Q: Which surface of the target does the binder cover? The target is a DUF982 domain-containing protein from Rhizobium, and the binder is an antibody Fv.

Target: MIIAVPSVVGSEDGSSVSGWLIVLVKRKQSVYTVTSAKDAVDLLFSDWPAHDGTPFIEAMEACEGVGKGTVTNEEAQFAFLAAAMDANVPFEFL

Starting binder: VH: QVQLQESGPGLVKPSETLSLTCTVSGSSIDWDFWHWVRQPPGKGLEGLGVINLSGKAMYNSALMSRVTISKDNSKSQVSLKMSSLTAADTAVYYCARGNSRGIMDVWGQGTTVTVSS VL: DIQMTQSPSSLSASLGDRVTISCSASQGISSYLNWYQQKPDGTVKLLIYYASRLQSGVPSRFSGSGSGTDYTLTISSLQPEDIATYYCQQGYSYPLTFGGGTKLEIK

Computed backbone of the complex, before any changes:
């Protein structure tokens, strides 16, 4: 008997990012829907409280690593959310 | 092997807009940060700006009103536009591949731009 | 903006000498400091990143050190091909900025 276990792989139709859960991030009066490591880099780069500090830098590096195949989406999201927690940037999963 | 080649006019007139293109071969450009750096004659390197993974850019504070960086992922091209040129904009212009920390590990050969009447 | 100050602005040394070049930041940059070499023909290459990490293909006579605001590039035994201008650059805070450069000549 084979037990089907959900796997963390790319979407069967290619439209979703495997291992990245959609997260809503609140920045002042705006809410950003972060669907990928690219979305995370964009938010960190353009609308973040401070562009320094270890959690911020680690998040940027981890998300860049997804494109190079050196970091998984799950690892990159963990680093991104750690940066949000450090910066007191609220978020919630969708 | 990743190679970068800047191209554009060598001579432009004051008040005109400079338009430079960096053509990237041997790699897509989707997942890197792309920098423009210039060097006036006899002077040091000066960063002009950087464009991120999603096509958003940050610029040198002194030049941000005149500089626009863009990219076209399908053509593997990164572009620089600089308006309101003066003689002070005469320089060698480089493009470079980097990461978010400005570790620029591949550079183009540079292209010389002279701003003169 | 973080200002990067290099010293000396130029330097002459003999073949085989140990050469050091200093770079100082206007605020702490947590070792996010890169070094570049620009040859006389204008070509630029990365030497050192994260203050002390040697880029692939760079000779082991090059090394970097430092922390906080103060960083150093060292060439342990100067070779003829090391005639170049050397630049530090901080990678800590945007906009990313370069030092003024150090021109190295051989006596």
């Amino acid at each position: 008997m084979i037990i089907a276990v959900p796997s963390v792989v790319g979407s069967e139709d290619g439209s979703s990012v495997s291992g990245w859960l959609i997260v809503l991030v609140k920045r002042k009066q705006s809410v950003y829907t972060v669907t990928s490591a690219k979305d995370a880099v964009d938010l960190l780069f353009s609308d973040w409280p401070a562009h320094d500090g270890t959690p911020f830098i680690e998040a940027m590096e981890a998300c860049e690593g997804v494109g190079k195949g050196t970091v998984t989406n799950e690892e990159a999201q963990f680093a991104f959310l750690a940066a949000a927690m450090d910066a007191n940037v609220p978020f919630e999963f969708l | 092997q990743v190679q970068l080649q800047e191209s554009g006019p060598g001579l432009v007139k004051p008040s005109e807009t400079l338009s430079l293109t960096c053509t990237v071969s041997g790699s897509s450009i989707d997942w890197d940060f792309w920098h423009w750096v210039r060097q006036p004659p006899g002077k040091g390197l000066e960063g002009l700006g950087v464009i991120n993974l999603s096509g958003k850019a940050m610029y040198n504070s002194a030049l941000m009103s005149r500089v626009t960086i863009s990219k076209d992922n399908s053509k593997s091209q990164v572009s620089l536009k600089m308006s309101s040129l003066t003689a002070a904009d005469t320089a060698v212009y480089y493009c470079a591949r980097g990461n978010s920390r400005g570790i620029m590990d591949v550079w183009g050969q540079g292209t010389t731009v002279t701003v003169s009447s | 903006d973080i200002q990067m100050t290099q010293s000396p602005s130029s330097l002459s040394a003999s073949l085989g000498d140990r050469v050091t070049i200093s770079c100082s930041a206007s605020q702490g940059i947590s070792s996010y400091l890169n070094w570049y070499q620009q040859k006389p023909d204008g070509t630029v290459k990365l030497l050192i990143y994260y203050a002390s990490r040697l880029q692939s293909g760079v000779p082991s006579r090059f090394s970097g050190s430092g922390s906080g605001t103060d960083y150093t590039l060292t060439i342990s035994s100067l070779q003829p091909e090391d005639i170049a201008t050397y630049y530090c650059q901080q990678g800590y805070s945007y906009p990313l900025t370069f030092g003024g450069g150090t021109k190295l000549e051989i006596k």

A: It covers a mostly helical patch where hydrophobic Val41, Phe45 and Ile57 lie among charged Lys38, Asp42 and Glu64. Binder residues are tagged HC (heavy chain) or LC (light chain) and numbered sequentially along each; untagged residues are the target's. The structures are computed, so every binding effect is a prediction rather than a measurement. Each candidate is compared with the template, the best design so far.

Q: HC Asn99, in CDR-H3, only grazes Glu64. Does HC p.Asn99Lys make the binder less effective?

A: Yes, predicted binding is far weaker. No reliable pose emerges, so contacts cannot explain why a positive charge fails near this acidic residue.

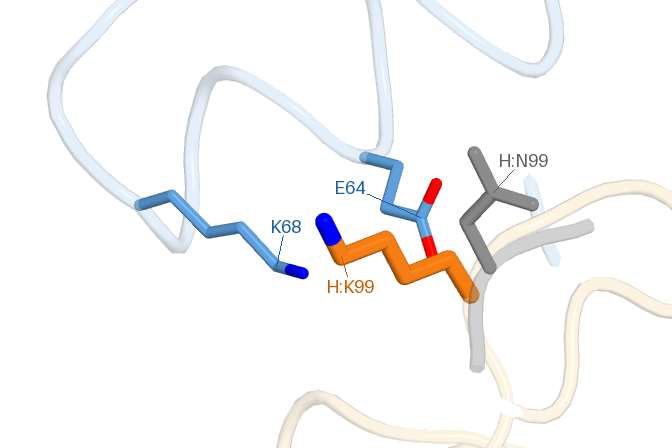
HC p.Asn99Lys near target Glu64 and Lys68, with the old side chain gray, the new one orange and target residues blue. Only one of the repeated predictions is pictured each time, with dashes for its possible hydrogen bonds; the discussion ignores those that don't recur across predictions.

Q: HC Arg101 lightly brushes His51, Phe56 and Ile57. Suppose HC p.Asn99Tyr/p.Arg101Gln is introduced. What happens?

A: Probably little change in binding. HC Tyr99 rests against Glu64 and HC Gln101 against Ile57, but these and new contacts elsewhere bring no evident benefit. The template stays.

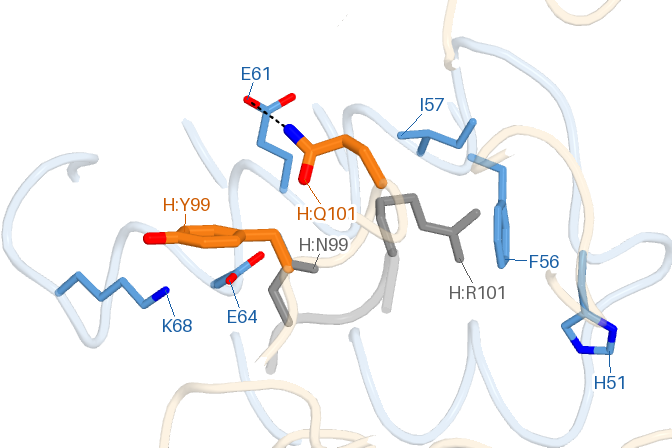
HC p.Asn99Tyr/p.Arg101Gln with target His51, Ile57 and Glu64.

Q: HC Asp32, in CDR-H1, just reaches Lys68. Is changing it along with HC Arg101, as HC p.Asp32Phe/p.Arg101Leu, worth it?

A: Probably not; binding is predicted to fall sharply. Two charged residues become hydrophobic, but with no dependable pose, neither can be singled out.

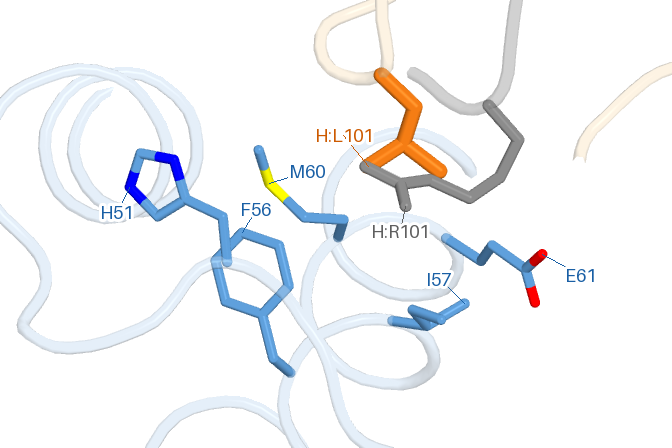
HC p.Arg101Leu with target His51, Phe56 and Ile57.

Q: HC Ser100, in CDR-H3, hydrogen-bonds to Glu64. Which way does binding move with HC p.Ser100Tyr?

A: Downward, in the prediction. The pose is uncertain, though the ring may be too bulky for serine's place.

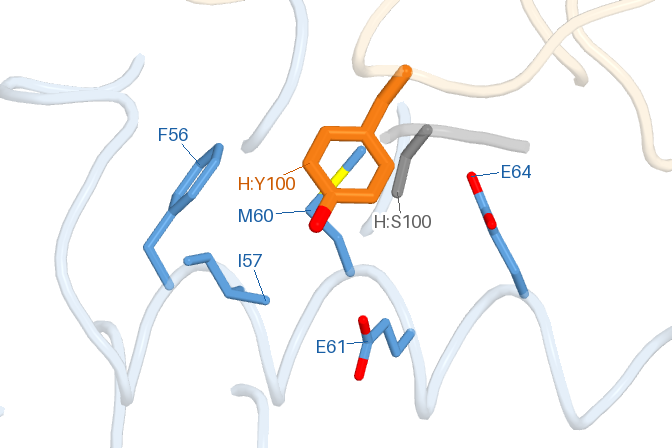
HC p.Ser100Tyr with target Ile57, Met60 and Glu64.

Q: Does HC p.Asp32Glu/p.Ser100Asn, at those same contacts with Lys68 and Glu64, weaken the binder?

A: Yes, weaker binding is expected, and no convincing pose forms. Asparagine may disturb the bond to Glu64, but its effect is not isolated.

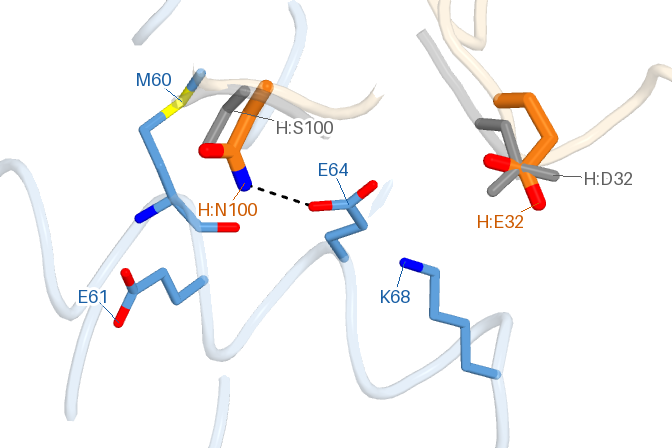
HC p.Asp32Glu/p.Ser100Asn with target Glu64 and Lys68.

Q: LC Leu96, in CDR-L3, has no consistent target contact. Suppose LC p.Leu96Phe goes in?

A: Binding would likely improve greatly, and this candidate becomes the template. LC Phe96 packs against Phe45, suggesting that the larger aromatic side chain closes a gap leucine leaves. Elsewhere, HC Asp30 gains a salt bridge and a backbone hydrogen bond to Lys38, and HC Asn52 settles against Asp42.

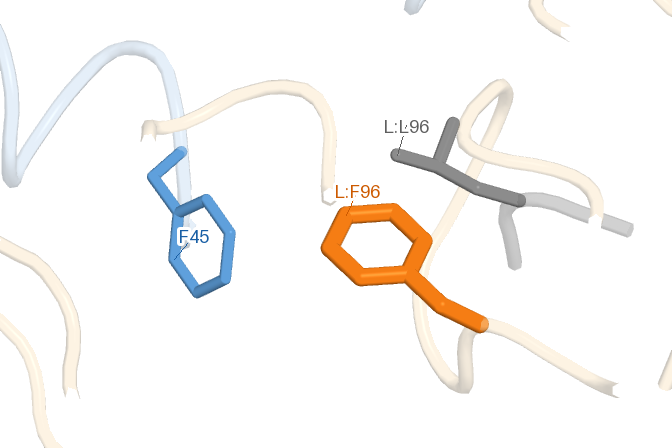
LC p.Leu96Phe with target Phe45.

Q: HC Leu53, in CDR-H2, lies against Lys38, Val41 and Asp42, with a backbone hydrogen bond to Asp42. Is HC p.Leu53Tyr worthwhile?

A: Probably not; a large loss is predicted. Tyrosine still touches Lys38 and Val41 and hydrogen-bonds to the Lys38 backbone, but the backbone bonds from HC positions 53 and 54 to Asp42 disappear. HC Trp31 also leaves Val66. The ring seems to unseat the loop.

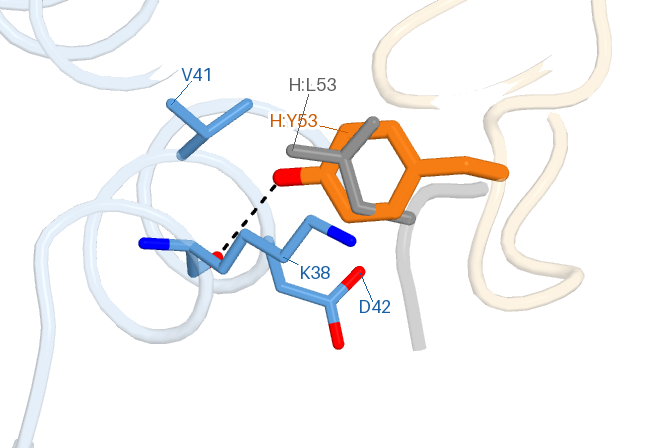
HC p.Leu53Tyr with target Lys38, Val41 and Asp42.

Q: HC Ser100 now touches Met60 and bonds to Glu64 through both backbone and side chain. In which direction does HC p.Ser100Met take binding?

A: Downward: modelled binding deteriorates. Methionine additionally reaches Val41, Leu44 and Phe45 but gives up the side-chain hydrogen bond, and HC Asp30 loses its backbone bond to Lys38. Wider hydrophobic contact apparently does not repay the extra bulk and lost bonds.

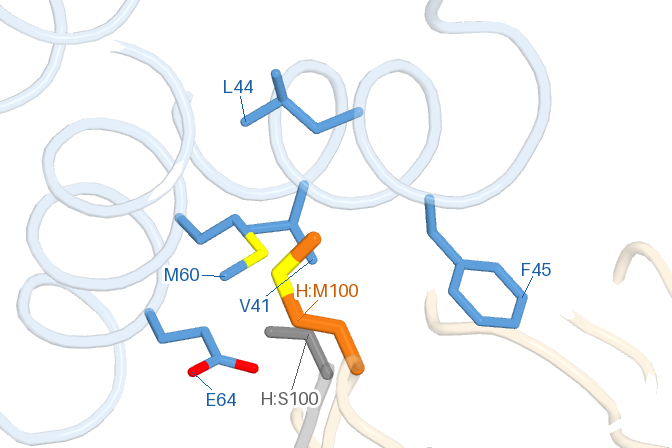
HC p.Ser100Met with target Val41, Leu44, Phe45, Met60 and Glu64.

Q: HC Asn52, in CDR-H2, rests on Asp42. Does HC p.Asn52Leu make binding less effective?

A: No, more effective by prediction, so it joins the template. Leucine touches both Asp42 and Phe45, while HC Met58 gains Ser46. A medium-sized side chain that also covers the Phe45 ring probably fits better.

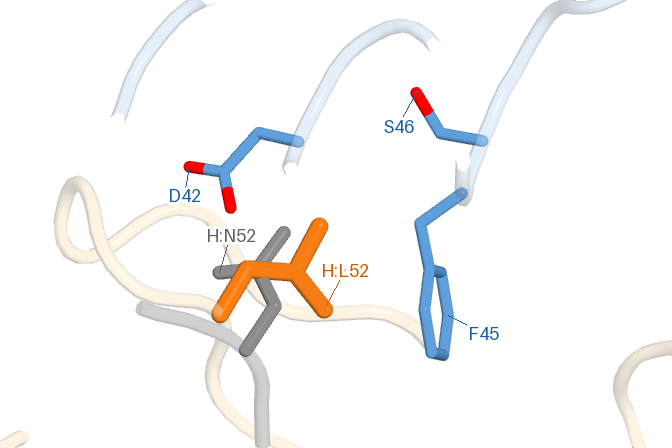
HC p.Asn52Leu with target Asp42, Phe45 and Ser46.

Q: Suppose HC p.Leu52Glu replaces that leucine against Asp42 and Phe45. What follows?

A: Probably little change, and leucine stays. Glutamate keeps both contacts despite bringing its negative charge near Asp42, so fit may matter more than polarity here.

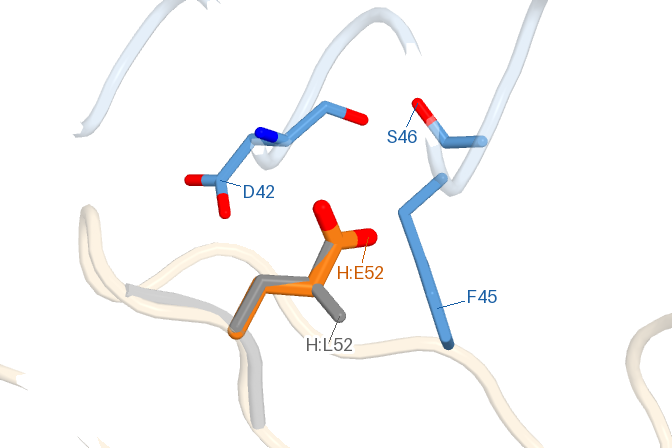
HC p.Leu52Glu with target Asp42, Phe45 and Ser46.

Q: HC Leu53 covers Lys38 and Val41, while HC Ser100 bonds to Glu64. Is HC p.Leu53Asn/p.Ser100Asp worth making?

A: Probably not; computed binding drops steeply. HC Asn53 adds a hydrogen bond to Asp42 but loses Val41. HC Asp100 trades the bonds to Glu64 for a like charge beside it. Either substitution could be responsible.

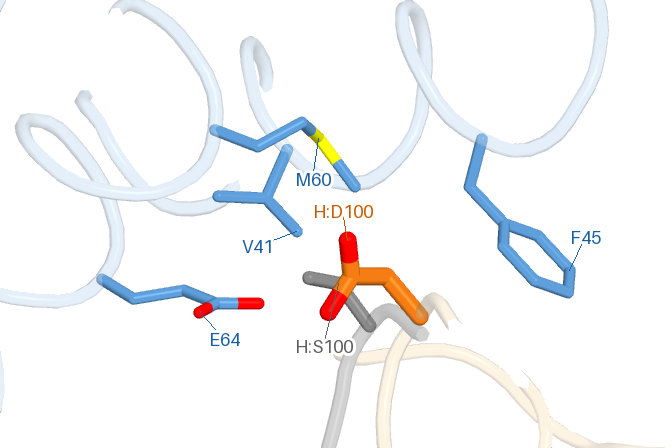
HC p.Ser100Asp with target Met60 and Glu64.

Q: For HC p.Leu53Arg, replacing the same leucine on Lys38 and Val41, what is the direction of any change?

A: Far downward, as predicted, with no trustworthy pose. Arginine may be too long, and its charge could repel Lys38.

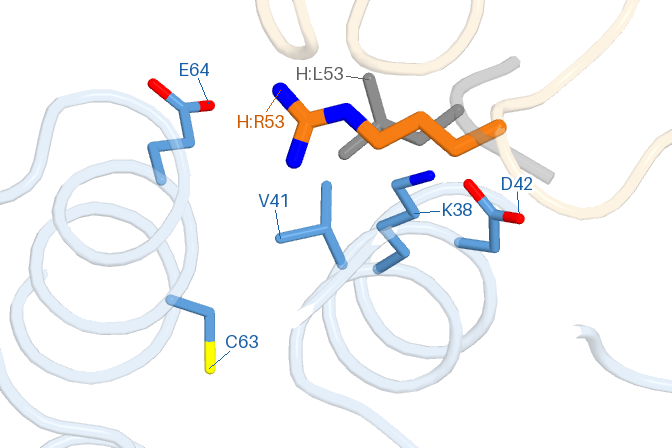
HC p.Leu53Arg with target Lys38, Val41 and Asp42.

Q: HC Leu52 spans Asp42 and Phe45. Does HC p.Leu52Phe impair binding?

A: Yes, a loss is expected. Phenylalanine also reaches Val41, but the pose shifts, and HC Leu53 loses both Val41 and its backbone bond to Asp42. The ring appears to crowd its neighbour out.

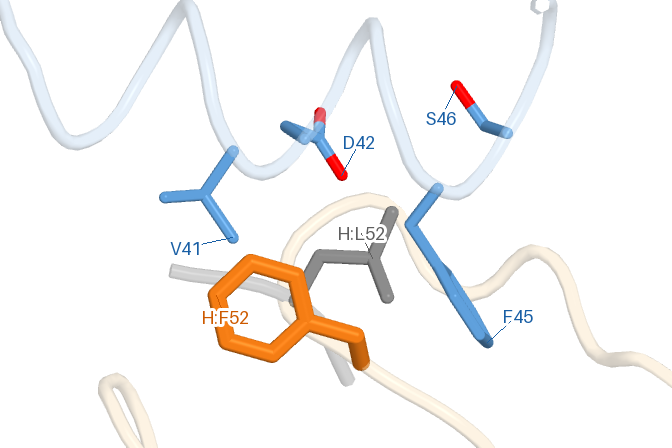
HC p.Leu52Phe with target Val41, Asp42 and Phe45.

Q: HC Phe33, in CDR-H1, contacts Val41 and Phe45, and HC Ser54, in CDR-H2, hydrogen-bonds to Asp42. Suppose HC p.Phe33Val/p.Ser54Thr is introduced?

A: Binding would likely improve, and both substitutions enter the template. HC Val33 makes no lasting contact, while HC Thr54 keeps the bonds and adds packing against Lys38, Asp39 and Asp42. Threonine's extra methyl may help, but the credit belongs to the pair.

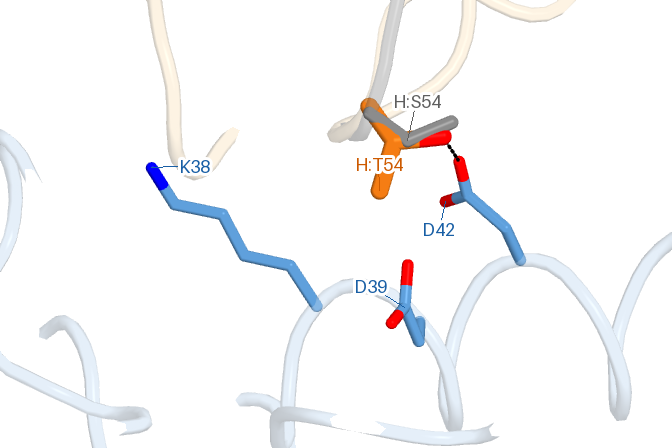
HC p.Ser54Thr with target Lys38, Asp39 and Asp42.

Q: HC Ser100 meets Met60 and Glu64, and LC Phe96 meets Phe45. Is HC p.Ser100Gly/LC p.Phe96Tyr worth it?

A: Not for binding; little change is expected, so the template stands. HC Gly100 keeps only the backbone bond to Glu64, and LC Tyr96 stays on Phe45. Serine's hydroxyl may be dispensable, although new contacts, such as HC Arg101 with Glu61, could be compensating.

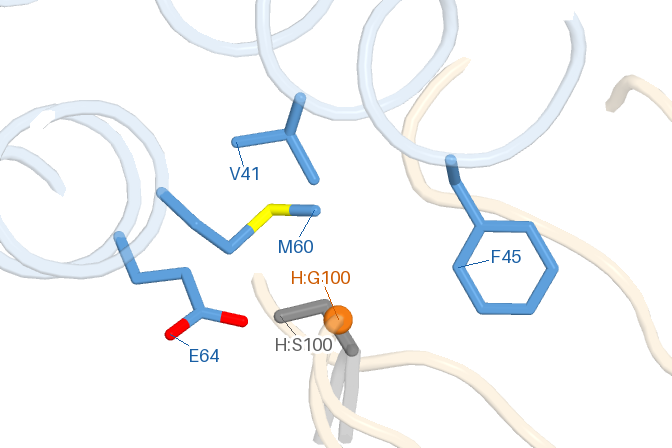
HC p.Ser100Gly with target Met60 and Glu64.

Q: HC Leu52 sits on Asp42 and Phe45, and HC Asn99 skims Glu64. Which way does HC p.Leu52Val/p.Asn99Lys move binding?

A: Sharply downward in the prediction, without a reliable pose. The lysine alone gives a similar loss in the starting binder, so valine's own effect is unknown.

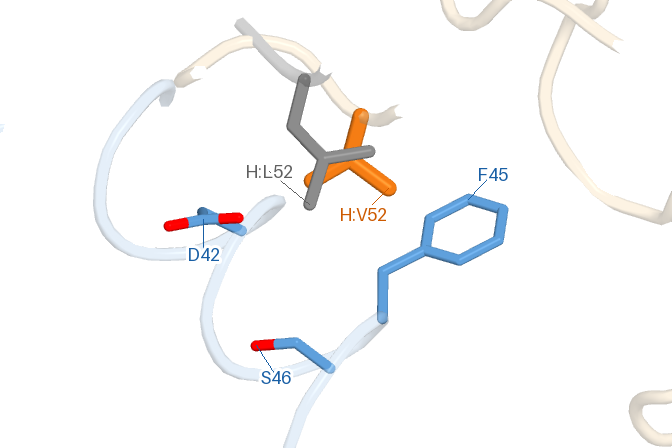
HC p.Leu52Val with target Asp42, Phe45 and Ser46.

Q: Which design is best overall?

A: The template carrying LC p.Leu96Phe and HC p.Phe33Val/p.Asn52Leu/p.Ser54Thr. It is predicted to bind far better than the start, with a confidently modelled interface.

Its sequence: VH: QVQLQESGPGLVKPSETLSLTCTVSGSSIDWDVWHWVRQPPGKGLEGLGVILLTGKAMYNSALMSRVTISKDNSKSQVSLKMSSLTAADTAVYYCARGNSRGIMDVWGQGTTVTVSS VL: DIQMTQSPSSLSASLGDRVTISCSASQGISSYLNWYQQKPDGTVKLLIYYASRLQSGVPSRFSGSGSGTDYTLTISSLQPEDIATYYCQQGYSYPFTFGGGTKLEIK

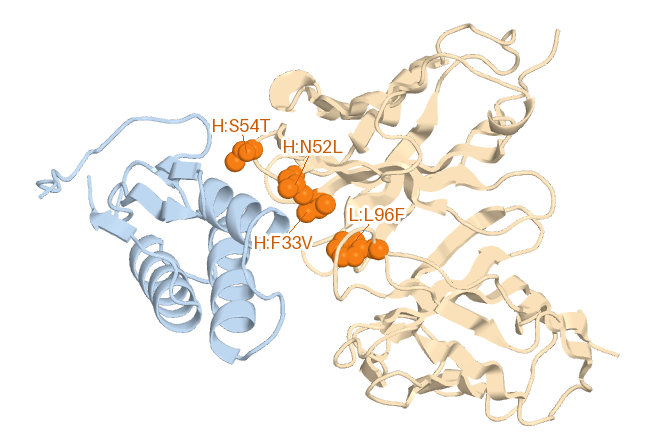
The whole final complex, with the target pale blue, the binder pale orange and side chains that differ from the start as orange spheres.

Q: What does this target want from a binder?

A: The predictions favor surrounding Phe45 with an aromatic ring at LC 96, alongside LC Tyr94, HC Val50 and HC Met58. HC 52 suits a medium-sized side chain that touches both Phe45 and Asp42, either leucine or glutamate.

Along the helix from Lys38 to Asp42, they favor leucine at HC 53 and the hydrogen bonds from CDR-H2 to Asp42, with HC Thr54 supported only together with HC Val33. HC Asp30 and HC Trp31 also engage Lys38, though neither is tested by substitution. HC 100 does best small, with its backbone bonded to Glu64.

They disfavor phenylalanine at HC 52, tyrosine or arginine at HC 53, lysine at HC 99 and bulk at HC 100. Extra contacts seem to offer little when they displace existing hydrogen bonds.